User: The target is an LXG domain-containing protein from Bacillus.

Target sequence: MNAKLSEYGKYLQNMGSILIKLSDEIVFLSNSSGEDTHQKLVAYTKNFDENLKGLKTTKPPNIILEEHSILIHGLNEMSNAFQHMINSIDYTENNFNVDEYNVSLSIINKNKNSLLNTVEQILNKIIHSLF

Starting nanobody, numbered sequentially along the chain: QVQLVESGGGLVQAGGSLRLSCTASGRLPSNYTMAWFRQAPGKEREFLATVLDIGDYPYYMDSVKGRFTISRDKGKNTVYLQMDSLKPEDTAVYYCTAKNIDDPDIDYWGQGTQVTVSS

Computed backbone of the complex, before any changes:
């Protein structure tokens, strides 16, 4: 009940930054292979998931409850897609499931702009409530 | 305790540009955000733009989106407002503010800087 807007705002801003930079990360991930790609994908996913956990465990302001629910749903789908990308790289078997990897990238690309729009909607409402 | 000092205002012809700065005394805690407002003669104070601390994520009112750009230095104690394609309607006193995100009744305001756009 006692939401800390500054704490929620911190995770929201971090997630927004992650999503904005996603296009550059996708280009890198598409042009890399093997263990180097796997390590970078794991690191990126860890950072994404830490901020997603922060958003899930921090109570949002009442004025954005609907947008928050939409955001969490979309971010969970993104997290699952990142995990499928990680699993598609089996460097211990010297194998790479290109189809699974590309399907996951397609899901990420399709959802990125919708999620950024939702982040913008939440920021809009928060900022108008402050000012 | 926090003092905000604006600078960079002045007289400019329509279509011209100005860059405003606002410096906070010391470093603001992460639970504050900085914003620009303006007040034209006889009108209410109008929110223009803010940049949230982490991620440098700017937000603008539609009336200035695409013409004004807010930014912040790496020390996070100075915020800038680059104003391009200025119109006579932009004539106003421009104010910098810092507002506590967790308690919106706690805020700081600068003294303001005059911007005059001549036709």
């Amino acid at each position: 009940m006692n939401a800390k807007l500054s704490e929620y705002g911190k995770y929201l801003q971090n997630m927004g930054s992650i999503l904005i930079k996603l296009s550059d990360e996708i280009v890198f991930l598409s042009n890399s292979s093997g263990e180097d790609t796997h390590q970078k994908l794991v690191a990126y996913t860890k950072n994404f998931d830490e901020n997603l956990k922060g958003l899930k465990t921090t109570k949002p302001p009442n004025i954005i409850l609907e947008e928050h629910s939409i955001l969490i749903h979309g971010l969970n789908e993104m997290s699952n897609a990142f995990q499928h990308m990680i699993n598609s790289i089996d460097y211990t078997e010297n194998n790479f499931n290109v189809d699974e990897y590309n399907v996951s990238l397609s899901i990420i690309n399709k959802n990125k702009n919708s999620l950024l729009n939702t982040v913008e909607q939440i920021l809009n409402k928060i900022i108008h409530s402050l000012f | 305790q926090v003092q905000l000092v604006e600078s960079g205002g002045g007289l400019v012809q329509a279509g011209g540009s100005l860059r405003l700065s606002c410096t906070a005394s010391g470093r603001l805690p992460s639970n504050y955000t900085m914003a620009w407002f303006r007040q034209a003669p006889g009108k209410e104070r109008e929110f223009l733009a803010t940049v949230l601390d982490i991620g440098d994520y700017p937000y603008y009112m539609d009336s200035v989106k695409g013409r004004f750009t807010i930014s912040r230095d790496k020390g996070k104690n100075t915020v800038y407002l680059q104003m391009d394609s200025l119109k006579p309607e932009d004539t106003a006193v421009y104010y910098c503010t810092a507002k506590n995100i967790d308690d919106p009744d706690i805020d700081y305001w600068g003294q303001g800087t005059q911007v005059t756009v001549s036709s």

All structures and binding effects discussed here are computed predictions, not measurements.

What does L52I do in the binder's CDR2?

Expert: It brings a predicted loss. Leu52 has no consistent contact with the target in the starting design, yet with isoleucine the binder cannot be placed reliably. Branching closer to the backbone may disturb the loop, but the contacts don't explain the result.

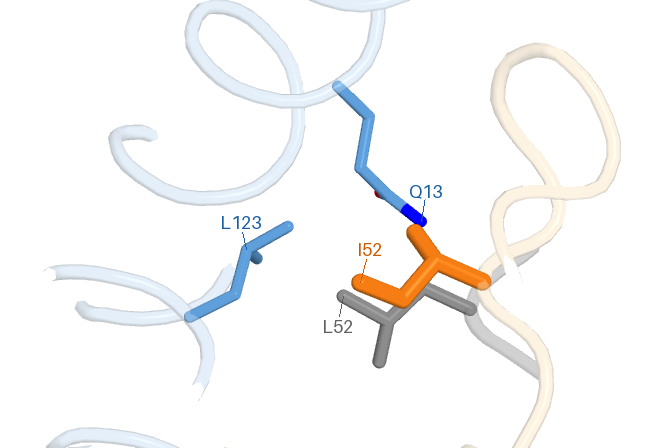
L52I is overlaid on the earlier pose near Gln13 and Leu123, with the old side chain gray, the new one orange and target residues blue. Only one of the repeated predictions is pictured each time, with dashes for its possible hydrogen bonds; only those that persist from model to model count as bonds in the text.

User: What about L52R with G55S, both in CDR2?

Expert: This is also a predicted loss. Neither original residue holds a regular contact with the target, and the variant's binding position is uncertain. One change adds a charge and the other restricts a flexible backbone, so either could be responsible. The starting design remains the current lead.

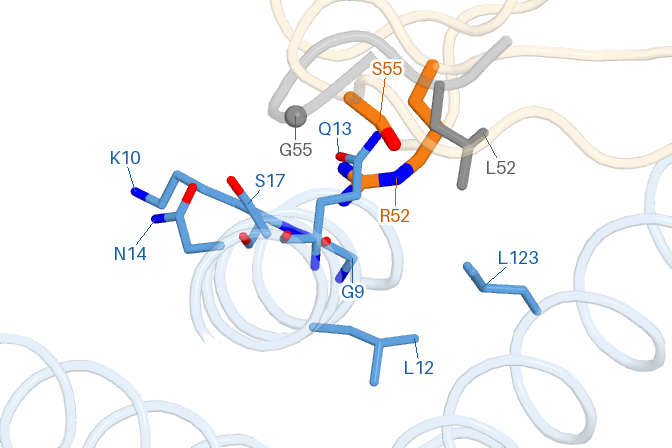
L52R and G55S are overlaid on the earlier pose near the target's Leu12, Gln13 and Leu123.

User: And A35L in CDR1 with T50V in CDR2?

Expert: Predicted binding is essentially unchanged, so neither is kept. The pose shifts, and Leu35 meets the target's Leu130 where Ala35 meets Phe131. Thr50 only grazes the target's Ile127, while valine grazes Ile127 and Leu130. The added hydrophobicity seems to rearrange the fit without improving it.

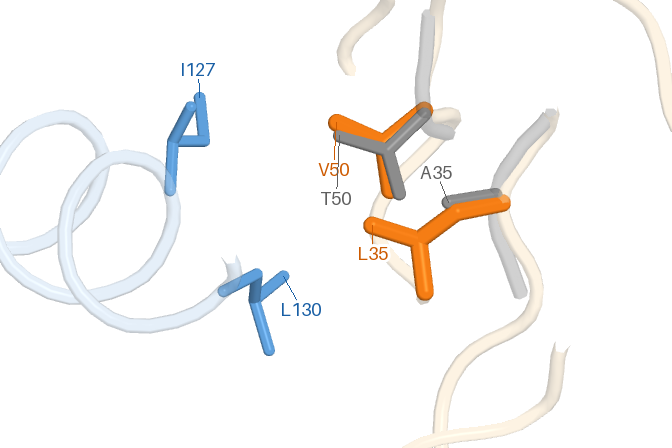
T50V and A35L appear by the target's Ile127 and Leu130, with the old binder overlaid on the new pose.

User: How does D53P in CDR2 fare?

Expert: It gives a large predicted gain and becomes the current lead. Aspartate and proline both just brush the target's Gln13, while the binder's Tyr57 gains packing against the target's Glu120. Proline restricts the backbone, so it may hold CDR2 in a shape that presents its neighbors better. Removing the charge could also help.

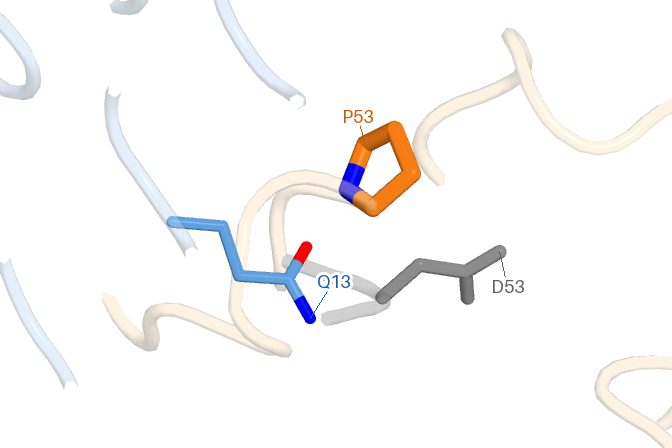
D53P is shown beside the target's Gln13.

User: What happens with Y59L in CDR2 and D102I in CDR3?

Expert: The result is a large predicted loss, with no dependable pose. In the current lead, Tyr59 lies against the target's Asn124, Ile127 and His128, and hydrogen-bonds to His128. Asp102 contacts the target's Lys4 and hydrogen-bonds to Ser6 and to the backbone of Leu5 and Ser6. Aliphatic side chains cannot make these bonds, though the two effects can't be separated.

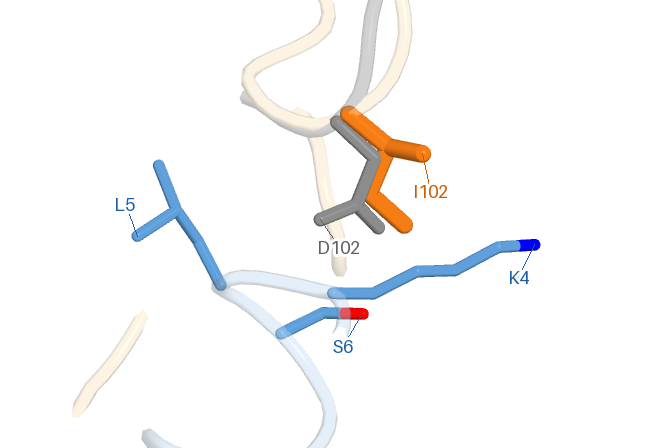
D102I is overlaid on the earlier pose by the target's Lys4, Leu5 and Ser6.

User: What about G55L in CDR2 with K99L in CDR3?

Expert: Together they yield a predicted gain, and both join Pro53 in the current lead. Leu55 keeps glycine's backbone hydrogen bond to the target's Gln13 and adds packing against it, while the binder's Ile54 picks up the target's Leu12. Lys99 contacts the target's Leu130 and Phe131; Leu99 retains Leu130. Filling space at 55 and removing a charge beside hydrophobic residues are both plausible contributors.

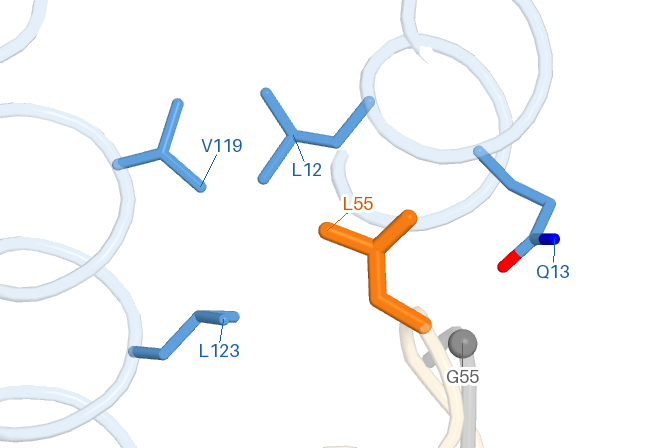
G55L is shown with the target's Leu12, Gln13, Val119 and Leu123.

User: How about Y59D with D102Q?

Expert: A large predicted loss follows, and the binder's placement becomes uncertain. Asp59 lacks the ring that covers the target's Ile127 and His128. Gln102 can form hydrogen bonds, but it is longer than aspartate and neutral, so it may fit poorly against the target's Leu5 and Ser6. Polarity alone seems insufficient for this pair of sites.

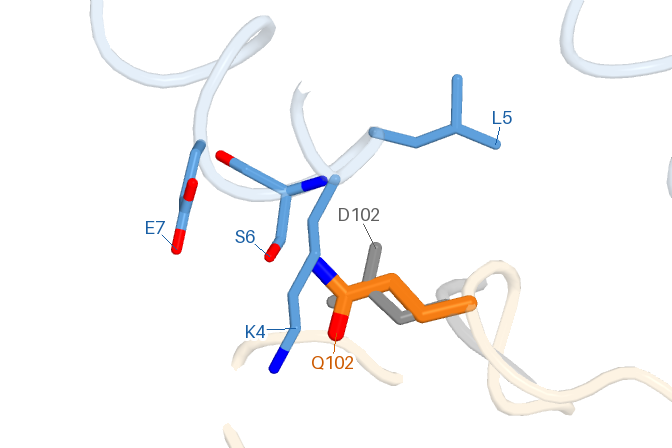
D102Q is overlaid on the earlier pose near the target's Lys4, Leu5, Ser6 and Glu7.

User: And I54V in CDR2 with L99Y in CDR3?

Expert: That pair produces a large predicted loss. Val54 keeps isoleucine's contacts with the target's Gly9, Leu12 and Leu123, but Tyr99 trades Leu130 for Phe131. The binder's Thr33 and Ala35 lose Phe131, and its Tyr57 loses a hydrogen bond to Glu120. The bulky ring may displace its neighbors, although the smaller valine could also contribute.

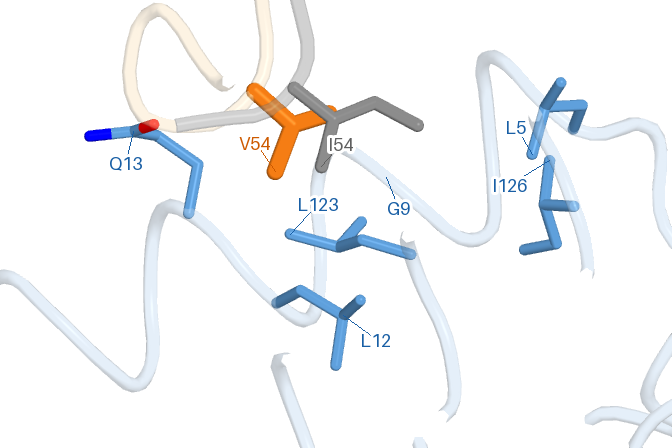
I54V is shown among the target's Gly9, Leu12 and Leu123.

User: What does T50E do in CDR2?

Expert: On its own it causes a large predicted loss. In the current lead, Thr50 rests against the target's Ile127 and Phe131; with glutamate, no trustworthy pose emerges. A longer, charged side chain probably suits this hydrophobic patch poorly, since burying a carboxylate without a partner is costly.

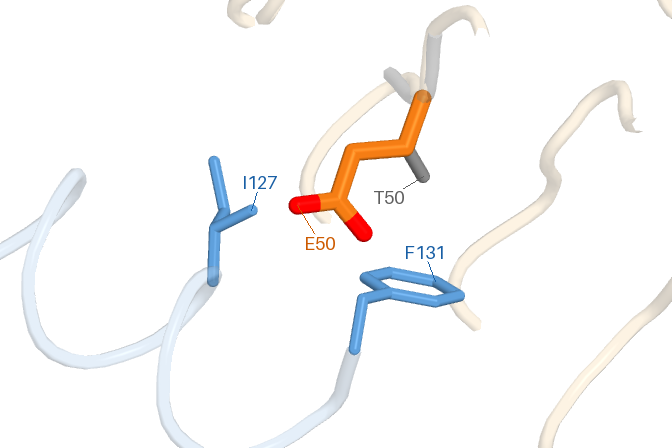
T50E is overlaid on the earlier pose by the target's Ile127 and Phe131.

User: What about T33Y in CDR1 with Y57M in CDR2?

Expert: The predicted loss is large, and the complex cannot be modelled with confidence. Thr33 touches the target's Phe131, where tyrosine may be too big. Tyr57 lies across the target's Glu120, Leu123, Asn124 and Ile127, hydrogen-bonding to Glu120 and Asn124. Methionine offers neither its ring nor its hydroxyl. Either change could account for the outcome.

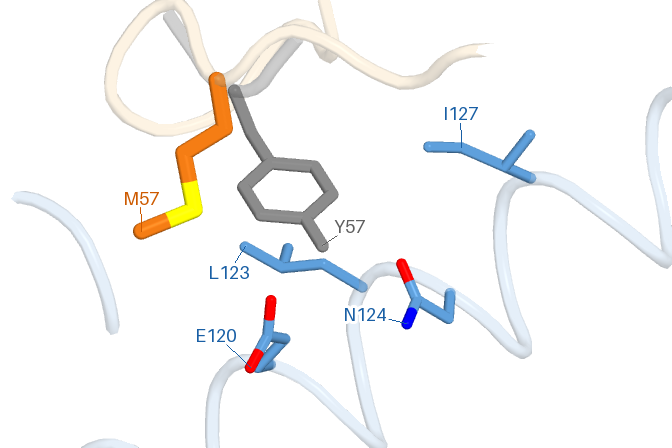
Y57M is overlaid on the earlier pose with the target's Glu120, Leu123, Asn124 and Ile127.

User: And Y57W with Y59F?

Expert: Predicted binding stays about level, and the current lead stands. Trp57 keeps the target's Glu120 and Leu123, but gives up Asn124, Ile127 and tyrosine's hydrogen bonds. Phe59 keeps tyrosine's packing without the bond to His128, and the binder's Leu55 gains the target's Gly16. This suggests that aromatic coverage matters more here than the hydroxyls.

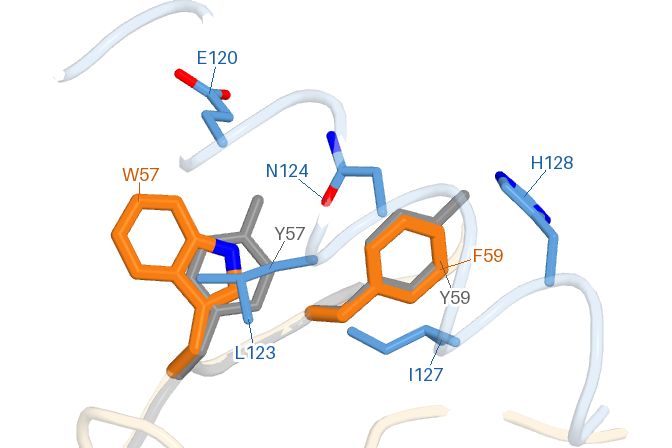
Y57W and Y59F are shown along the target's Glu120, Leu123, Asn124, Ile127 and His128.

User: How do L52F and L55I fare in CDR2?

Expert: They come out as a predicted loss. In the current lead, Leu52 contacts the target's Leu123 and Ile127, and phenylalanine adds Ile126 and Leu130. Ile55 leaves Gln13 for the target's Gly9, Leu12 and Leu123. The binder's Ile54 swaps Leu12 and Leu123 for Lys10 and Gln13, taking over the backbone hydrogen bond, and its Thr50 loses Ile127. The loop appears to rearrange into a poorer fit despite the new contacts.

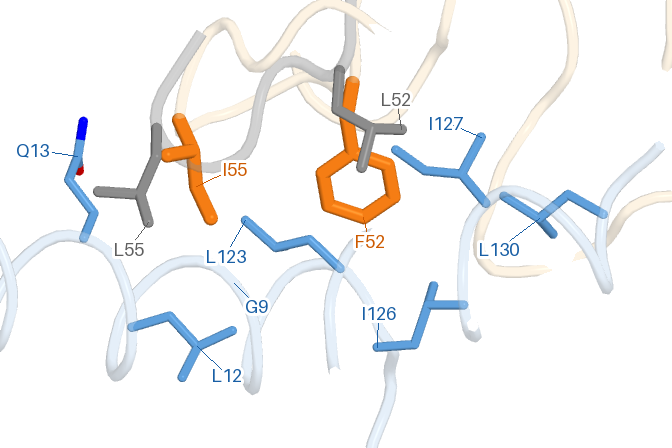
L52F and L55I are shown with the target's Leu12, Gln13, Leu123, Ile126, Ile127 and Leu130.

User: What about I101V with D102T in CDR3?

Expert: There is a large predicted loss, with no reliable binding position. Ile101 bridges the target's Leu5, Ser6 and Leu130, and valine has less reach. Thr102 offers a hydroxyl in place of the carboxylate that bonds to Leu5 and Ser6. Both changes could loosen the same corner of the interface.

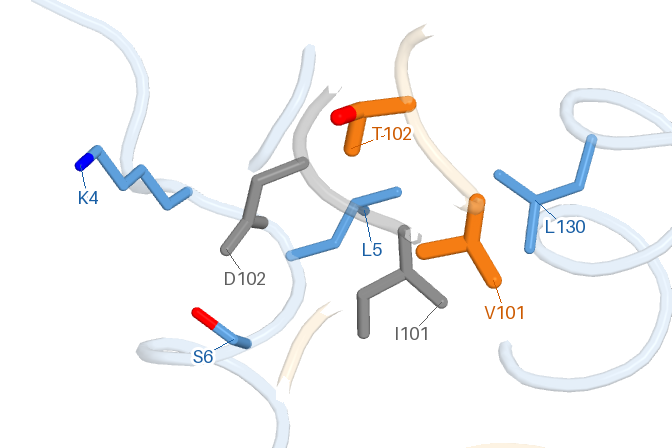
D102T and I101V are overlaid on the earlier pose by the target's Lys4, Leu5, Ser6 and Leu130.

User: What does Y59F do alone?

Expert: It makes no appreciable difference to predicted binding, so Tyr59 stays. Phenylalanine still lies against the target's Asn124, Ile127 and His128, and the binder's framework residue Phe47 gains Ile127. The hydrogen bond to His128 disappears and therefore looks dispensable.

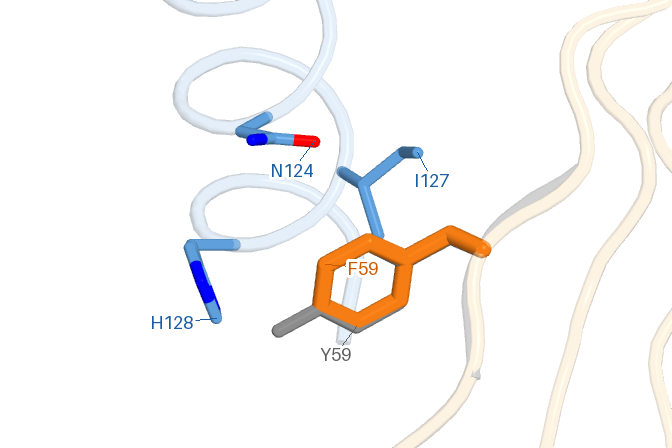
Y59F is shown against the target's Asn124, Ile127 and His128.

User: And T50N with D102S?

Expert: This variant shows a large predicted loss and cannot be positioned confidently. Asn50 brings a polar amide to threonine's place beside the target's Ile127 and Phe131. Ser102 is shorter than aspartate and uncharged, so it may miss the bonds to the target's Leu5 and Ser6. Neither change can be singled out.

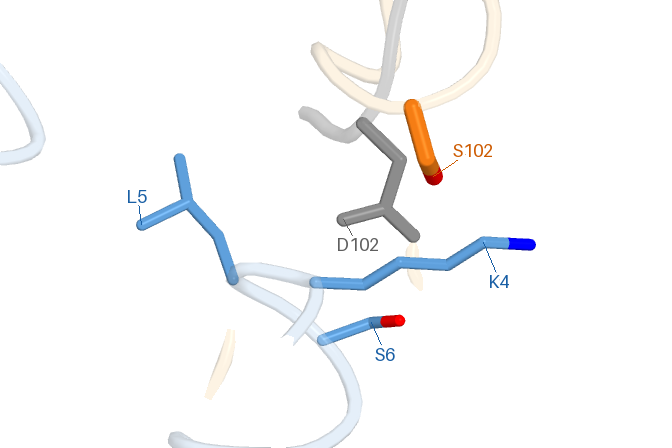
D102S is overlaid on the earlier pose near the target's Lys4, Leu5 and Ser6.

User: What happens with N31A in CDR1 and L55S in CDR2?

Expert: The outcome is a large predicted loss, leaving the pose in doubt. Asn31 only skims the target's Ser6, so alanine removes little direct contact. Ser55 could in principle keep the backbone bond to the target's Gln13, but lacks leucine's packing surface. Since glycine serves there in earlier leads, lost bulk alone may not explain the result.

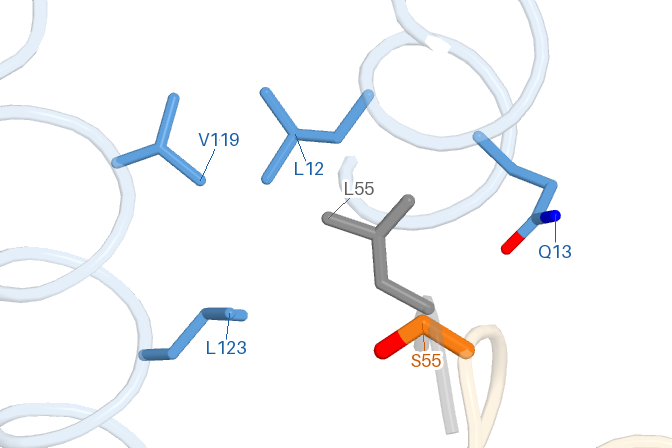
L55S is overlaid on the earlier pose near the target's Leu12, Gln13, Val119 and Leu123.

User: What about N31T in CDR1 with I106D in CDR3?

Expert: The pair delivers a predicted gain, and both changes enter the current lead. Thr31 settles against the target's Ser6, which asparagine only skims, and the binder's Leu55 gains the target's Gly16. Neither Ile106 nor Asp106 makes a lasting target contact. Threonine's closer fit is the visible explanation, but aspartate could help indirectly through the shape of CDR3.

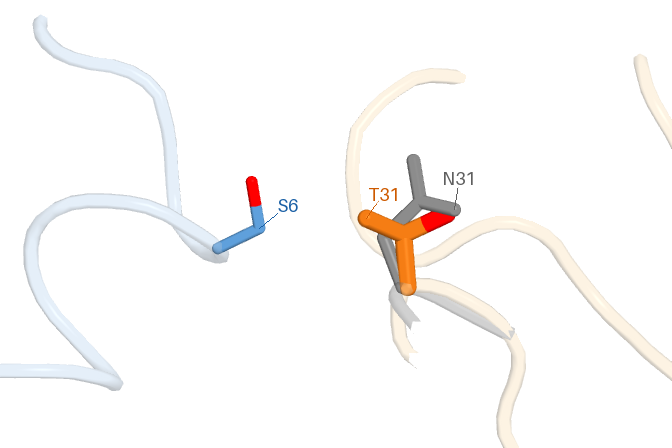
N31T is shown beside the target's Ser6.

User: And T31V with L55Q?

Expert: These give a large predicted loss, without a convincing pose. Val31 resembles threonine in shape but lacks its hydroxyl beside the target's polar Ser6. Gln55 puts an amide where leucine fits against the target's Gln13 and Gly16. Either shift in polarity could be at fault, and neither change is kept.

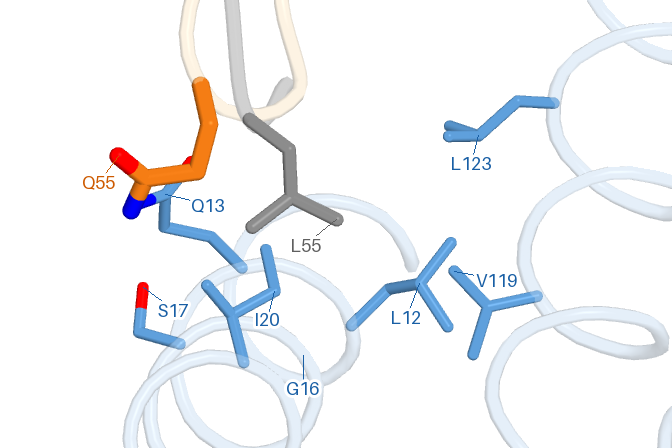
L55Q is overlaid on the earlier pose near the target's Leu12, Gln13, Gly16 and Leu123.

User: Which design is best overall, and what does this target want from a binder?

Expert: The best carries N31T, D53P, G55L, K99L and I106D. It shows a large predicted gain over the start, and its interface is modelled with confidence.

Its sequence is: QVQLVESGGGLVQAGGSLRLSCTASGRLPSTYTMAWFRQAPGKEREFLATVLPILDYPYYMDSVKGRFTISRDKGKNTVYLQMDSLKPEDTAVYYCTALNIDDPDDDYWGQGTQVTVSS

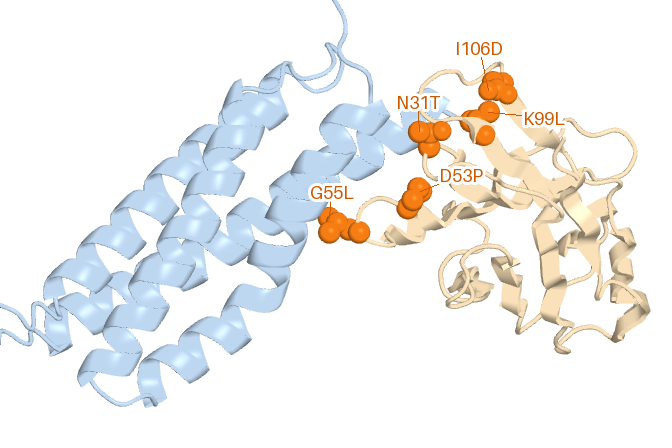
The final complex shows the target in pale blue and the binder in pale orange, with side chains that differ from the start as orange spheres.

The predictions favor hydrophobic coverage of the target's Leu123 to Phe131 stretch. The binder's Ala35, Phe37, Phe47, Thr50 and Leu99 surround Phe131, while Leu99 and Ile101 cover Leu130. Leu52 meets Ile126 and Ile127, and Ile54 spans Gly9, Leu12 and Leu123. Aromatic rings suit binder positions 57 and 59, along the target's Glu120 to His128, and their hydroxyls appear optional.

On the target's N-terminal helix, the predictions favor the binder's Leu55 against Gln13 and Gly16, Thr31 against Ser6, and Asp102 hydrogen-bonding to Leu5 and Ser6. Every variant replacing Asp102 is a large predicted loss, though each also carries another change. Proline at binder position 53 is the clearest single predicted gain, probably through loop shape.

The clearest things to avoid are glutamate at binder position 50 and isoleucine at 52. On the weaker evidence of paired changes, the predictions also disfavor large rings at 33, 52 and 99, polar side chains at 55, and nonaromatic ones at 57 and 59.